Biochemist: The starting design is a nanobody, numbered sequentially, against a BppU N-terminal domain-containing protein from Streptosporangiaceae.

Target: MAGIYRLKIDQGSTVKRALRWLRNGVPVDLTGAKARMEIRTSAGGTLLHRLDTINGGLVLGGTDGTIQILIPAAASTAWGTLQGVYDLEVIFPDETVTRLIQGTVAISAEVTTGE

Nanobody: QVKLEESGGGLVQAGGSLRLSCAASERLFDNSSVAWFRQAPGAEREFVAVIYWSDGDTYYADSVKGRFTISRDNAKVTVYLQMNNLKREDTAVYFCAVLRLIPVDDGIIIYDYWGQGTQVTVSS

In silico complex, binder last:
Amino acid sequence: MAGIYRLKIDQGSTVKRALRWLRNGVPVDLTGAKARMEIRTSAGGTLLHRLDTINGGLVLGGTDGTIQILIPAAASTAWGTLQGVYDLEVIFPDETVTRLIQGTVAISAEVTTGE
Amino acid sequence: QVKLEESGGGLVQAGGSLRLSCAASERLFDNSSVAWFRQAPGAEREFVAVIYWSDGDTYYADSVKGRFTISRDNAKVTVYLQMNNLKREDTAVYFCAVLRLIPVDDGIIIYDYWGQGTQVTVSS
């Protein structure tokens, strides 16, 4: 089951978002789990950015049930769109895949252009 | 602390109907979704249907499309699963689950809450 969450990003800024996943009030044990998240222009469209537990874009907090989303400023600076879509999946050691959240990515362009 | 109480399960003949209810202990917010899952003996739990509180959009597993309808009653904080034209393969324990997203300063807290399940048995 996936939650719908709109992710807002200021272009050219480092994004740090902390998710904490609680089941019946208890942090979900993410020990040994993997995670992946792709940001695309549309479903099936051009890949804008990939985050996972291998490349460091997603950092899992084990028994704390936390997932940290890290998007470097350079990544959003290079994107050619102000709108995207994403989903975030957690892969448990038993290979169960849970799509935790999905939604749109809204990228706010910088107003100041003094370059 | 959302608590969920499922009801409406039972024994029904193939071709029959049942209506499951999921009563939440608290009001649900726009960032909530309510889903039904089911689990047959020896099988993995599978998605059945979901309703999103923000706009009332619904989605169904292919195996139940056209036969099952998920709906909500905002006044009672209750979600229903109307199951029509039941088949033997629909036999399972049905679980209600709520996913709630709470925005915080630099992230979100994601709560999921699961009911205890209600048995549905479809006889041939």

How does it sit?

Structural biologist: All structures and binding changes here are a model's predictions rather than observations. Binder CDR3 residues 106 to 112 pair backbone to backbone with the target strand running from Ala18 toward Asn24. Binder Ala35, Phe37, Tyr52, Leu99 and Leu101 gather around the target's N-terminus, Met1 to Tyr5.

Biochemist: What about D106N with I109D? In CDR3, Asp106 pairs with target Ala18's backbone, and Ile109 rests on target Leu22.

Structural biologist: The pair is expected to help, and this design becomes the incumbent. Asn106 adds a hydrogen bond to target Lys16's backbone, while Asp109 keeps Leu22 and forms a salt bridge with target Arg20. Either gain could be responsible.

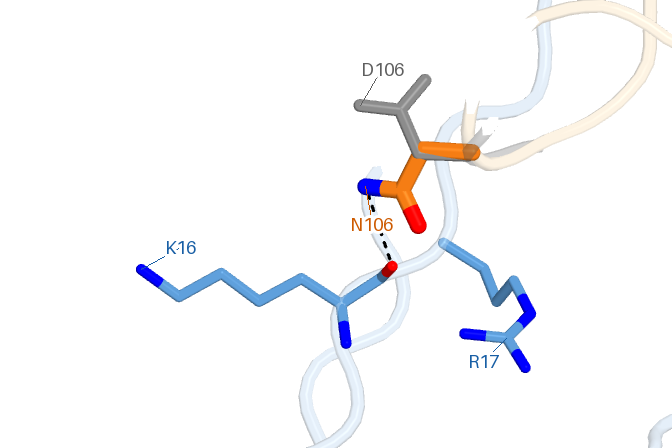
D106N near target Lys16 and Arg17, with the old side chain gray, the new one orange and target residues blue. In every panel, a dashed line is a polar contact in that particular model; some don't hold up in repeat predictions, and the text doesn't count them.

Biochemist: And L99F, where CDR3's Leu99 touches target Met1 and Ala2?

Structural biologist: It is strongly disfavored by the calculation. No reliable binding arrangement emerges; perhaps the ring fits poorly among these particular neighbors.

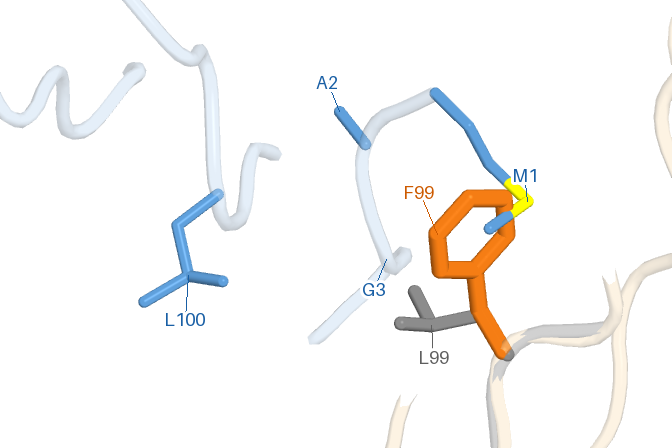
L99F overlaid on the earlier design's pose, beside target Met1, Ala2 and Gly3.

Biochemist: Binder Ile110 pairs with the strand and contacts target Leu19, Trp21, Leu100 and Ile101. What does I110Y do?

Structural biologist: The modelled interface deteriorates sharply. Tyrosine keeps those contacts, but binder Tyr52 loses its hydrogen bond to target Ala2. In this setting, the ring may disturb the nearby N-terminus.

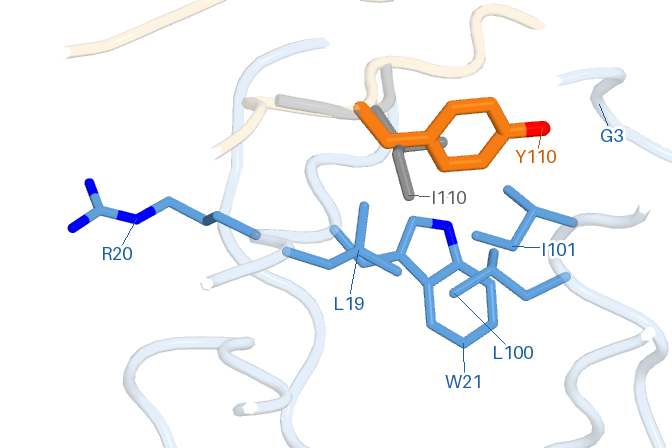
I110Y among target Leu19, Trp21, Leu100 and Ile101.

Biochemist: Take Y52N with D112R. CDR2's Tyr52 contacts target Ala2 and Ile4. CDR3's Asp112 pairs with the strand, hydrogen-bonds to target Trp21 and makes a salt bridge with Arg23.

Structural biologist: That comes out far behind in the prediction, with no dependable placement. Arginine could repel Arg23, though losing the tyrosine may also matter.

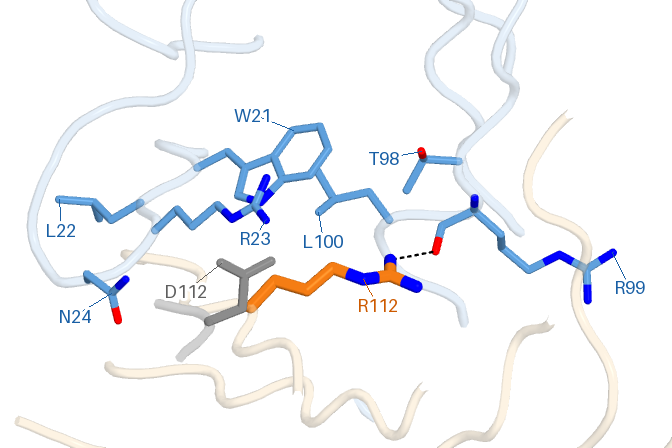
D112R beside target Trp21, Arg23 and Asn24.

Biochemist: And D112F alone, at that same Trp21 and Arg23 site?

Structural biologist: It is far inferior by the score. Phe112 keeps the backbone pairing and touches target Met1, Trp21 and Leu100, but the Trp21 hydrogen bond and the salt bridge vanish. Hydrophobic contact apparently cannot substitute for them.

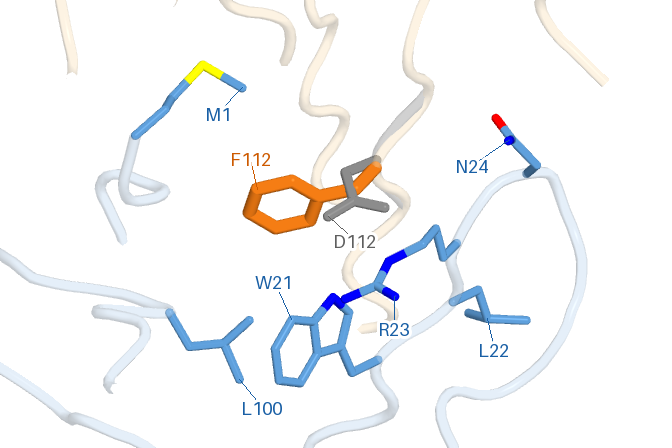
D112F with target Met1, Trp21, Arg23 and Leu100.

Biochemist: In CDR1, Ser33 only grazes target Met1. How does S33K fare?

Structural biologist: It comes out ahead in the prediction and is the new incumbent. Lys33 lies against Met1 and hydrogen-bonds to target Ala2's backbone, while binder Tyr52 releases Ala2 and Ile4. Lysine's long stem and polar tip seem to suit this exposed backbone.

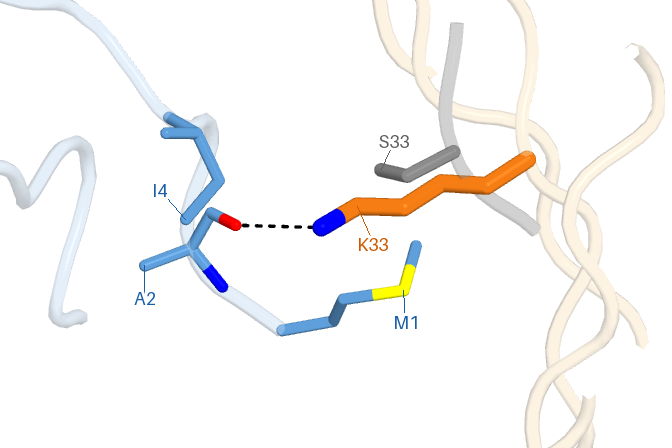
S33K beside target Met1, Ala2 and Ile4.

Biochemist: What of I110L? Binder Ile110 now touches target Trp21, Leu100 and Ile101.

Structural biologist: That is expected to hurt. Leucine keeps the backbone pairing but, of those side chains, reaches only Leu100. Moving the branch probably fills the hydrophobic patch less well.

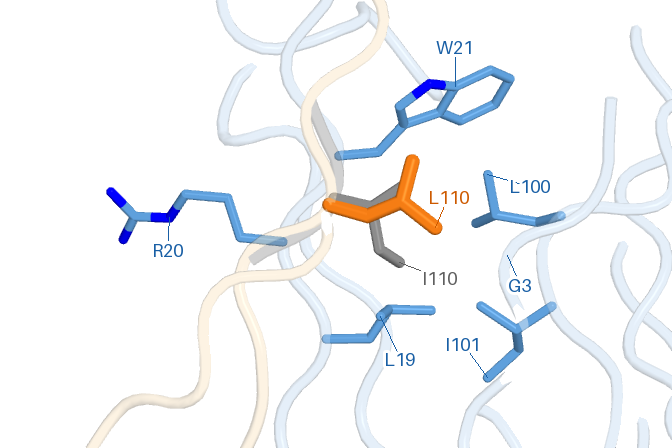
I110L facing target Trp21, Leu100 and Ile101.

Biochemist: Consider L99F, I108V and I110Y together. Binder Leu99 touches target Met1, Ile108 sits on Tyr5 and Leu19, and Ile110 occupies that patch.

Structural biologist: The calculation finds little difference, so the incumbent stays. Phe99 and Val108 keep their predecessors' partners, and Tyr110 hydrogen-bonds to Met1's backbone. Both rings are tolerated here, so their effects seem to depend on their surroundings, which now include Lys33.

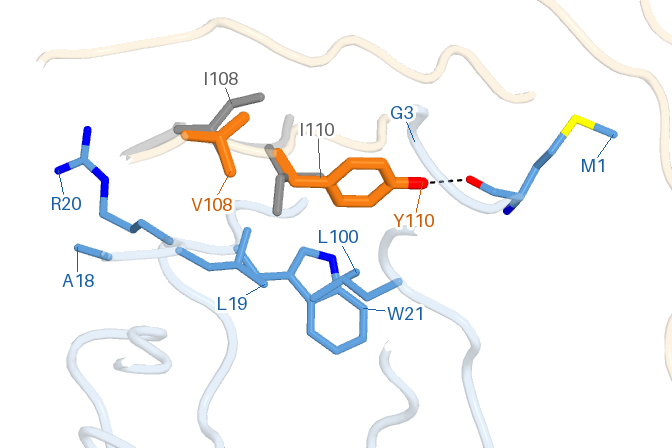
I110Y and I108V with target Met1, Leu19 and Trp21.

Biochemist: How about L101I, G107M and I108D? Binder Leu101 touches target Gly3 and Ile4, Gly107 skims Tyr5 and Ala18, and Ile108 covers Tyr5 and Leu19.

Structural biologist: They are heavily disfavored by the calculation. Binder Ile101 contacts Gly3 and Tyr5, and Met107 spreads over target Ala18 to Arg20 and Thr66. Asp108 hydrogen-bonds to Tyr5 but leaves Leu19, and binder Asn106 unpairs from Ala18. A charge at a hydrophobic site is one plausible culprit.

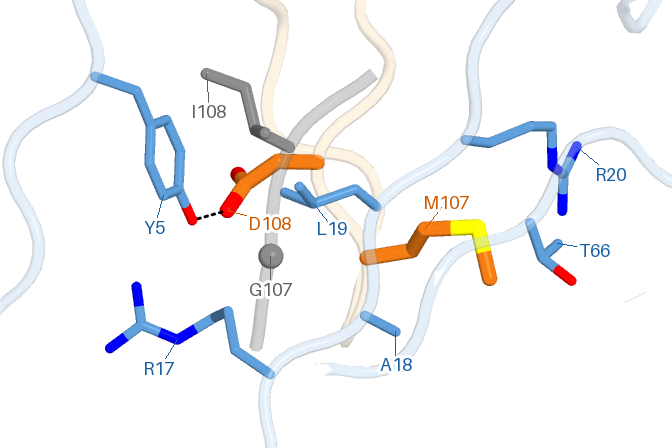
I108D and G107M near target Tyr5, Ala18, Leu19 and Thr66.

Biochemist: And I110Y with Y111H? Binder Ile110 is on the hydrophobic patch, and Tyr111 leans on target Leu22.

Structural biologist: They come out about level in the prediction and are not retained. Tyr110 gives up target Ile101 but again bonds to Met1's backbone, perhaps an even trade. His111 keeps Leu22.

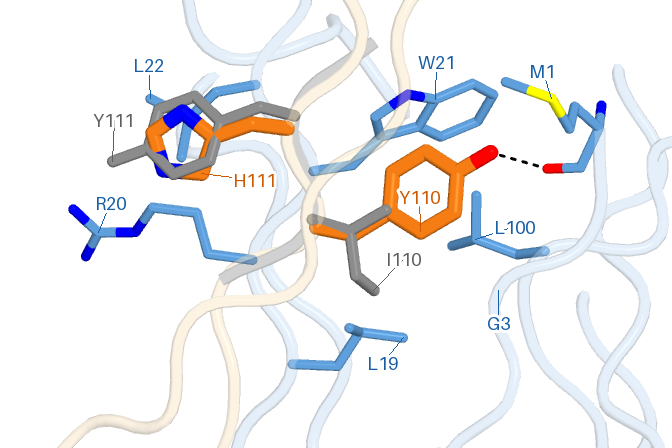
I110Y and Y111H beside target Met1, Trp21 and Leu22.

Biochemist: What happens with K33I, given Lys33's contact with target Met1 and bond to Ala2?

Structural biologist: The modelled interface deteriorates greatly. Isoleucine touches both residues, but its side chain cannot donate a hydrogen bond, which is the likely cost. Binder Gln1 also loses its bond to target Asn24.

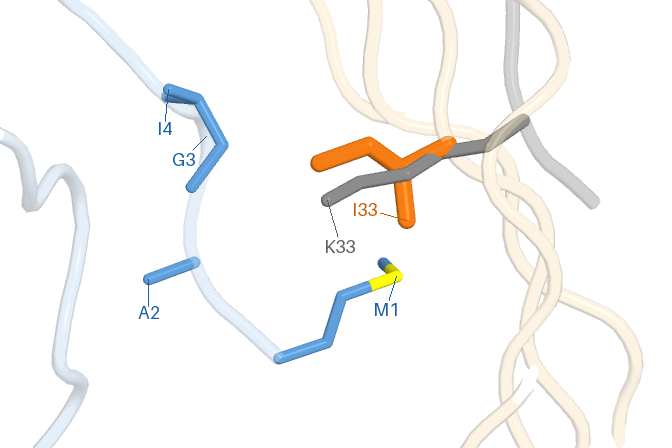
K33I next to target Met1 and Ala2.

Biochemist: And D112Y, replacing the aspartate that engages target Trp21 and Arg23?

Structural biologist: It is expected to hurt badly. Tyr112 bonds to target Met1's backbone and lies against Trp21, but forfeits the Trp21 hydrogen bond and the salt bridge. As with phenylalanine, the carboxylate seems to be missed.

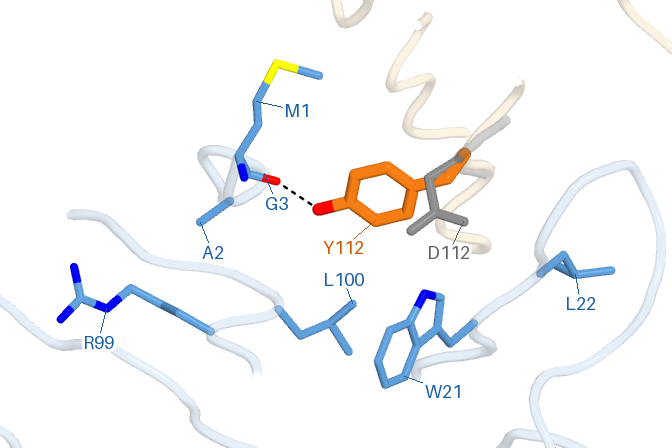
D112Y near target Met1, Trp21 and Leu22.

Biochemist: What about K33M with G107V? Lys33 holds target Met1 and Ala2, while Gly107 hardly reaches Tyr5 and Ala18.

Structural biologist: That design is much inferior by the score. Met33 touches target Met1 through Gly3 without the hydrogen bond, although binder Tyr52 regains its own to Ala2. Val107 meets Ala18. Losing either the amine or glycine's flexibility could be responsible.

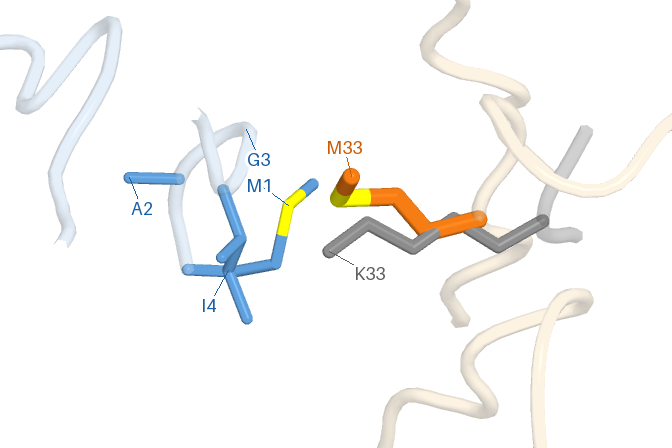
K33M alongside target Met1, Ala2 and Gly3.

Biochemist: Take L101I, Y111R and Y113A. The old CDR3 residues touch target Gly3 and Ile4, Leu22, and Asn24, respectively.

Structural biologist: The modelled interface is about as good as before, and the incumbent stands. Binder Ile101 keeps Gly3, Arg111 keeps Leu22 but nears the like-charged target Arg20, and Ala113 scarcely reaches Asn24. These positions may be forgiving, or the effects may cancel.

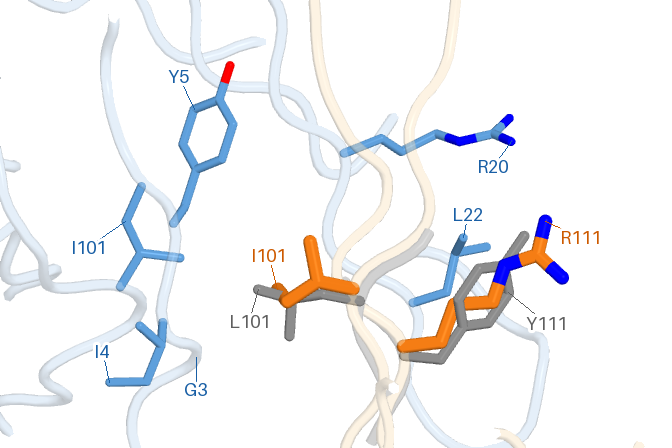
L101I and Y111R with target Gly3, Arg20 and Leu22.

Biochemist: And L99F, L101I and Y111H? The old residues contact target Met1, Gly3 and Ile4, and Leu22, respectively.

Structural biologist: The combination is favored by the calculation and becomes the incumbent. The new residues keep Met1, Gly3 and Leu22. Binder Phe47 now meets Met1 as Ala35 withdraws, and Asp109 regains Leu22. Repacking around Met1 may contribute, but no single replacement can take the credit.

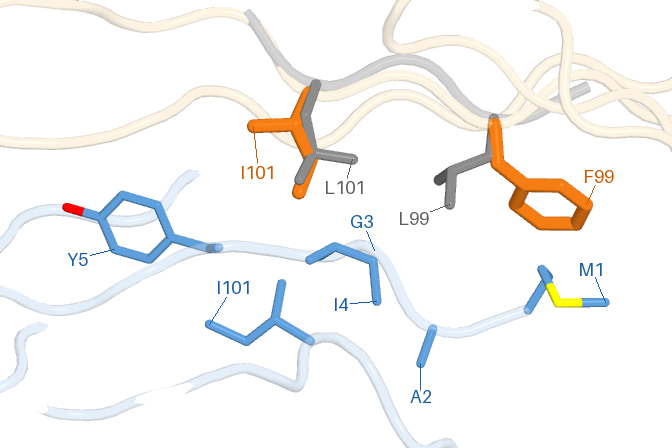
L101I and L99F around target Met1, Gly3 and Ile4.

Biochemist: How do K33I and I110F fare? Lys33 still bonds to target Ala2, and Ile110 touches target Leu100 and Ile101.

Structural biologist: They fall far behind in the prediction. Ile33 makes no lasting target contact, while Phe110 touches target Gly3, Trp21 and Leu100. K33I was costly alone, so the ring need not be at fault.

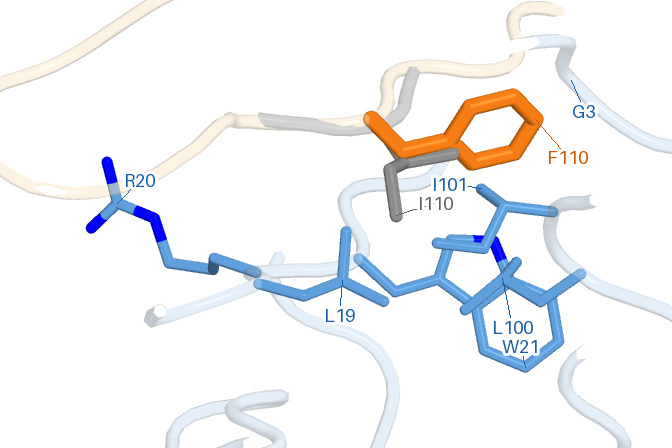
I110F among target Gly3, Trp21 and Leu100.

Biochemist: What of K33F with A35M? In CDR1, Lys33 engages target Met1 and Ala2, and Ala35 just brushes Met1.

Structural biologist: The pair is expected to hurt considerably. Phe33 touches only target Gly3, and Met35 meets Met1 while binder Val50 loses it. The missing Ala2 bond is again a suspect, as is crowding.

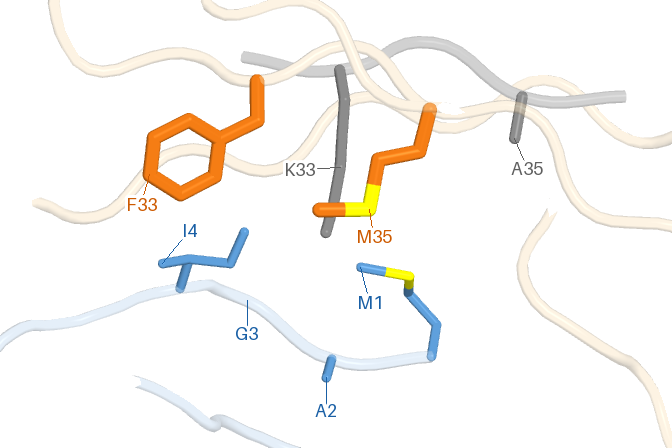
K33F and A35M near target Met1, Ala2 and Gly3.

Biochemist: And G107L, I108F and D112G? Binder Gly107 grazes target Ala18, Ile108 covers Tyr5 and Leu19, and Asp112 holds Trp21 and Arg23.

Structural biologist: The design is greatly inferior by the score, and the model cannot place it with confidence. Removing the carboxylate might suffice, but added bulk along the strand could contribute.

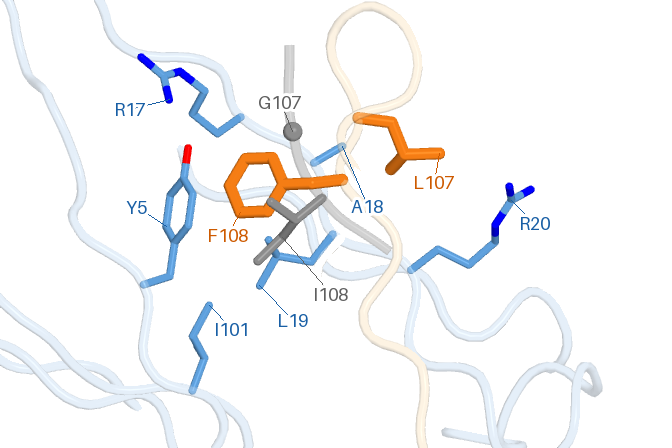
I108F and G107L by target Tyr5, Ala18 and Leu19.

Biochemist: What does F99K do, with binder Phe99 resting on target Met1?

Structural biologist: It is disfavored by the calculation. Lys99 touches target Met1 through Gly3, but binder Phe47 and Val50 lose Met1. A charge probably suits this hydrophobic cluster poorly.

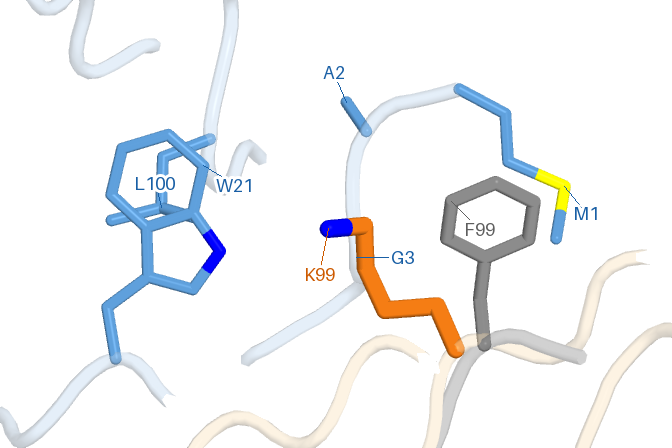
F99K beside target Met1, Ala2 and Gly3.

Biochemist: Which design is best overall?

Structural biologist: The one carrying S33K, L99F, L101I, D106N, I109D and Y111H. It comes out far ahead of the start in the prediction, with a confidently modelled interface.

Its sequence: QVKLEESGGGLVQAGGSLRLSCAASERLFDNSKVAWFRQAPGAEREFVAVIYWSDGDTYYADSVKGRFTISRDNAKVTVYLQMNNLKREDTAVYFCAVFRIIPVDNGIDIHDYWGQGTQVTVSS

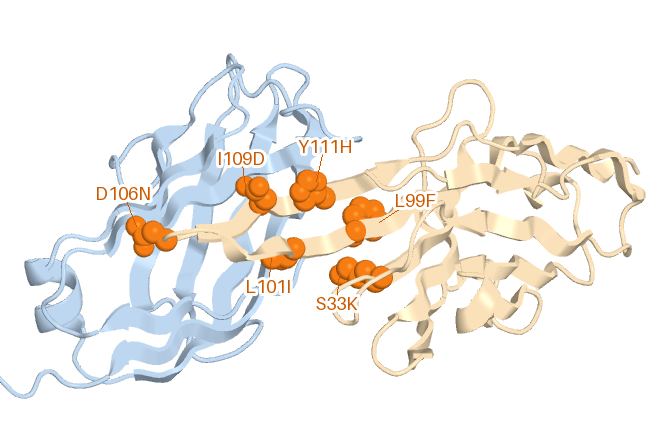
The final complex, with the target pale blue, the binder pale orange and side chains differing from the start as orange spheres.

Biochemist: So what does this target want from a binder?

Structural biologist: The predictions favor a CDR3 paired along the target strand, with an aliphatic residue at 108 against target Tyr5 and Leu19, isoleucine at 110 against target Leu100 and Ile101, and aspartate at 112 for Trp21 and Arg23. At the target's N-terminus, they favor binder Lys33 bonding to Ala2 and a hydrophobic residue at 99 against Met1. Asn106 and Asp109 are favored as a pair, while 111 accepts several side chains.

They argue against removing Asp112, putting a hydrophobic residue at 33, leucine at 110 or lysine at 99. Enlarging Gly107 and charging 108 also look risky, though neither appears alone. Phenylalanine at 99 and tyrosine at 110 depend on context, so each needs judging together with its neighbors.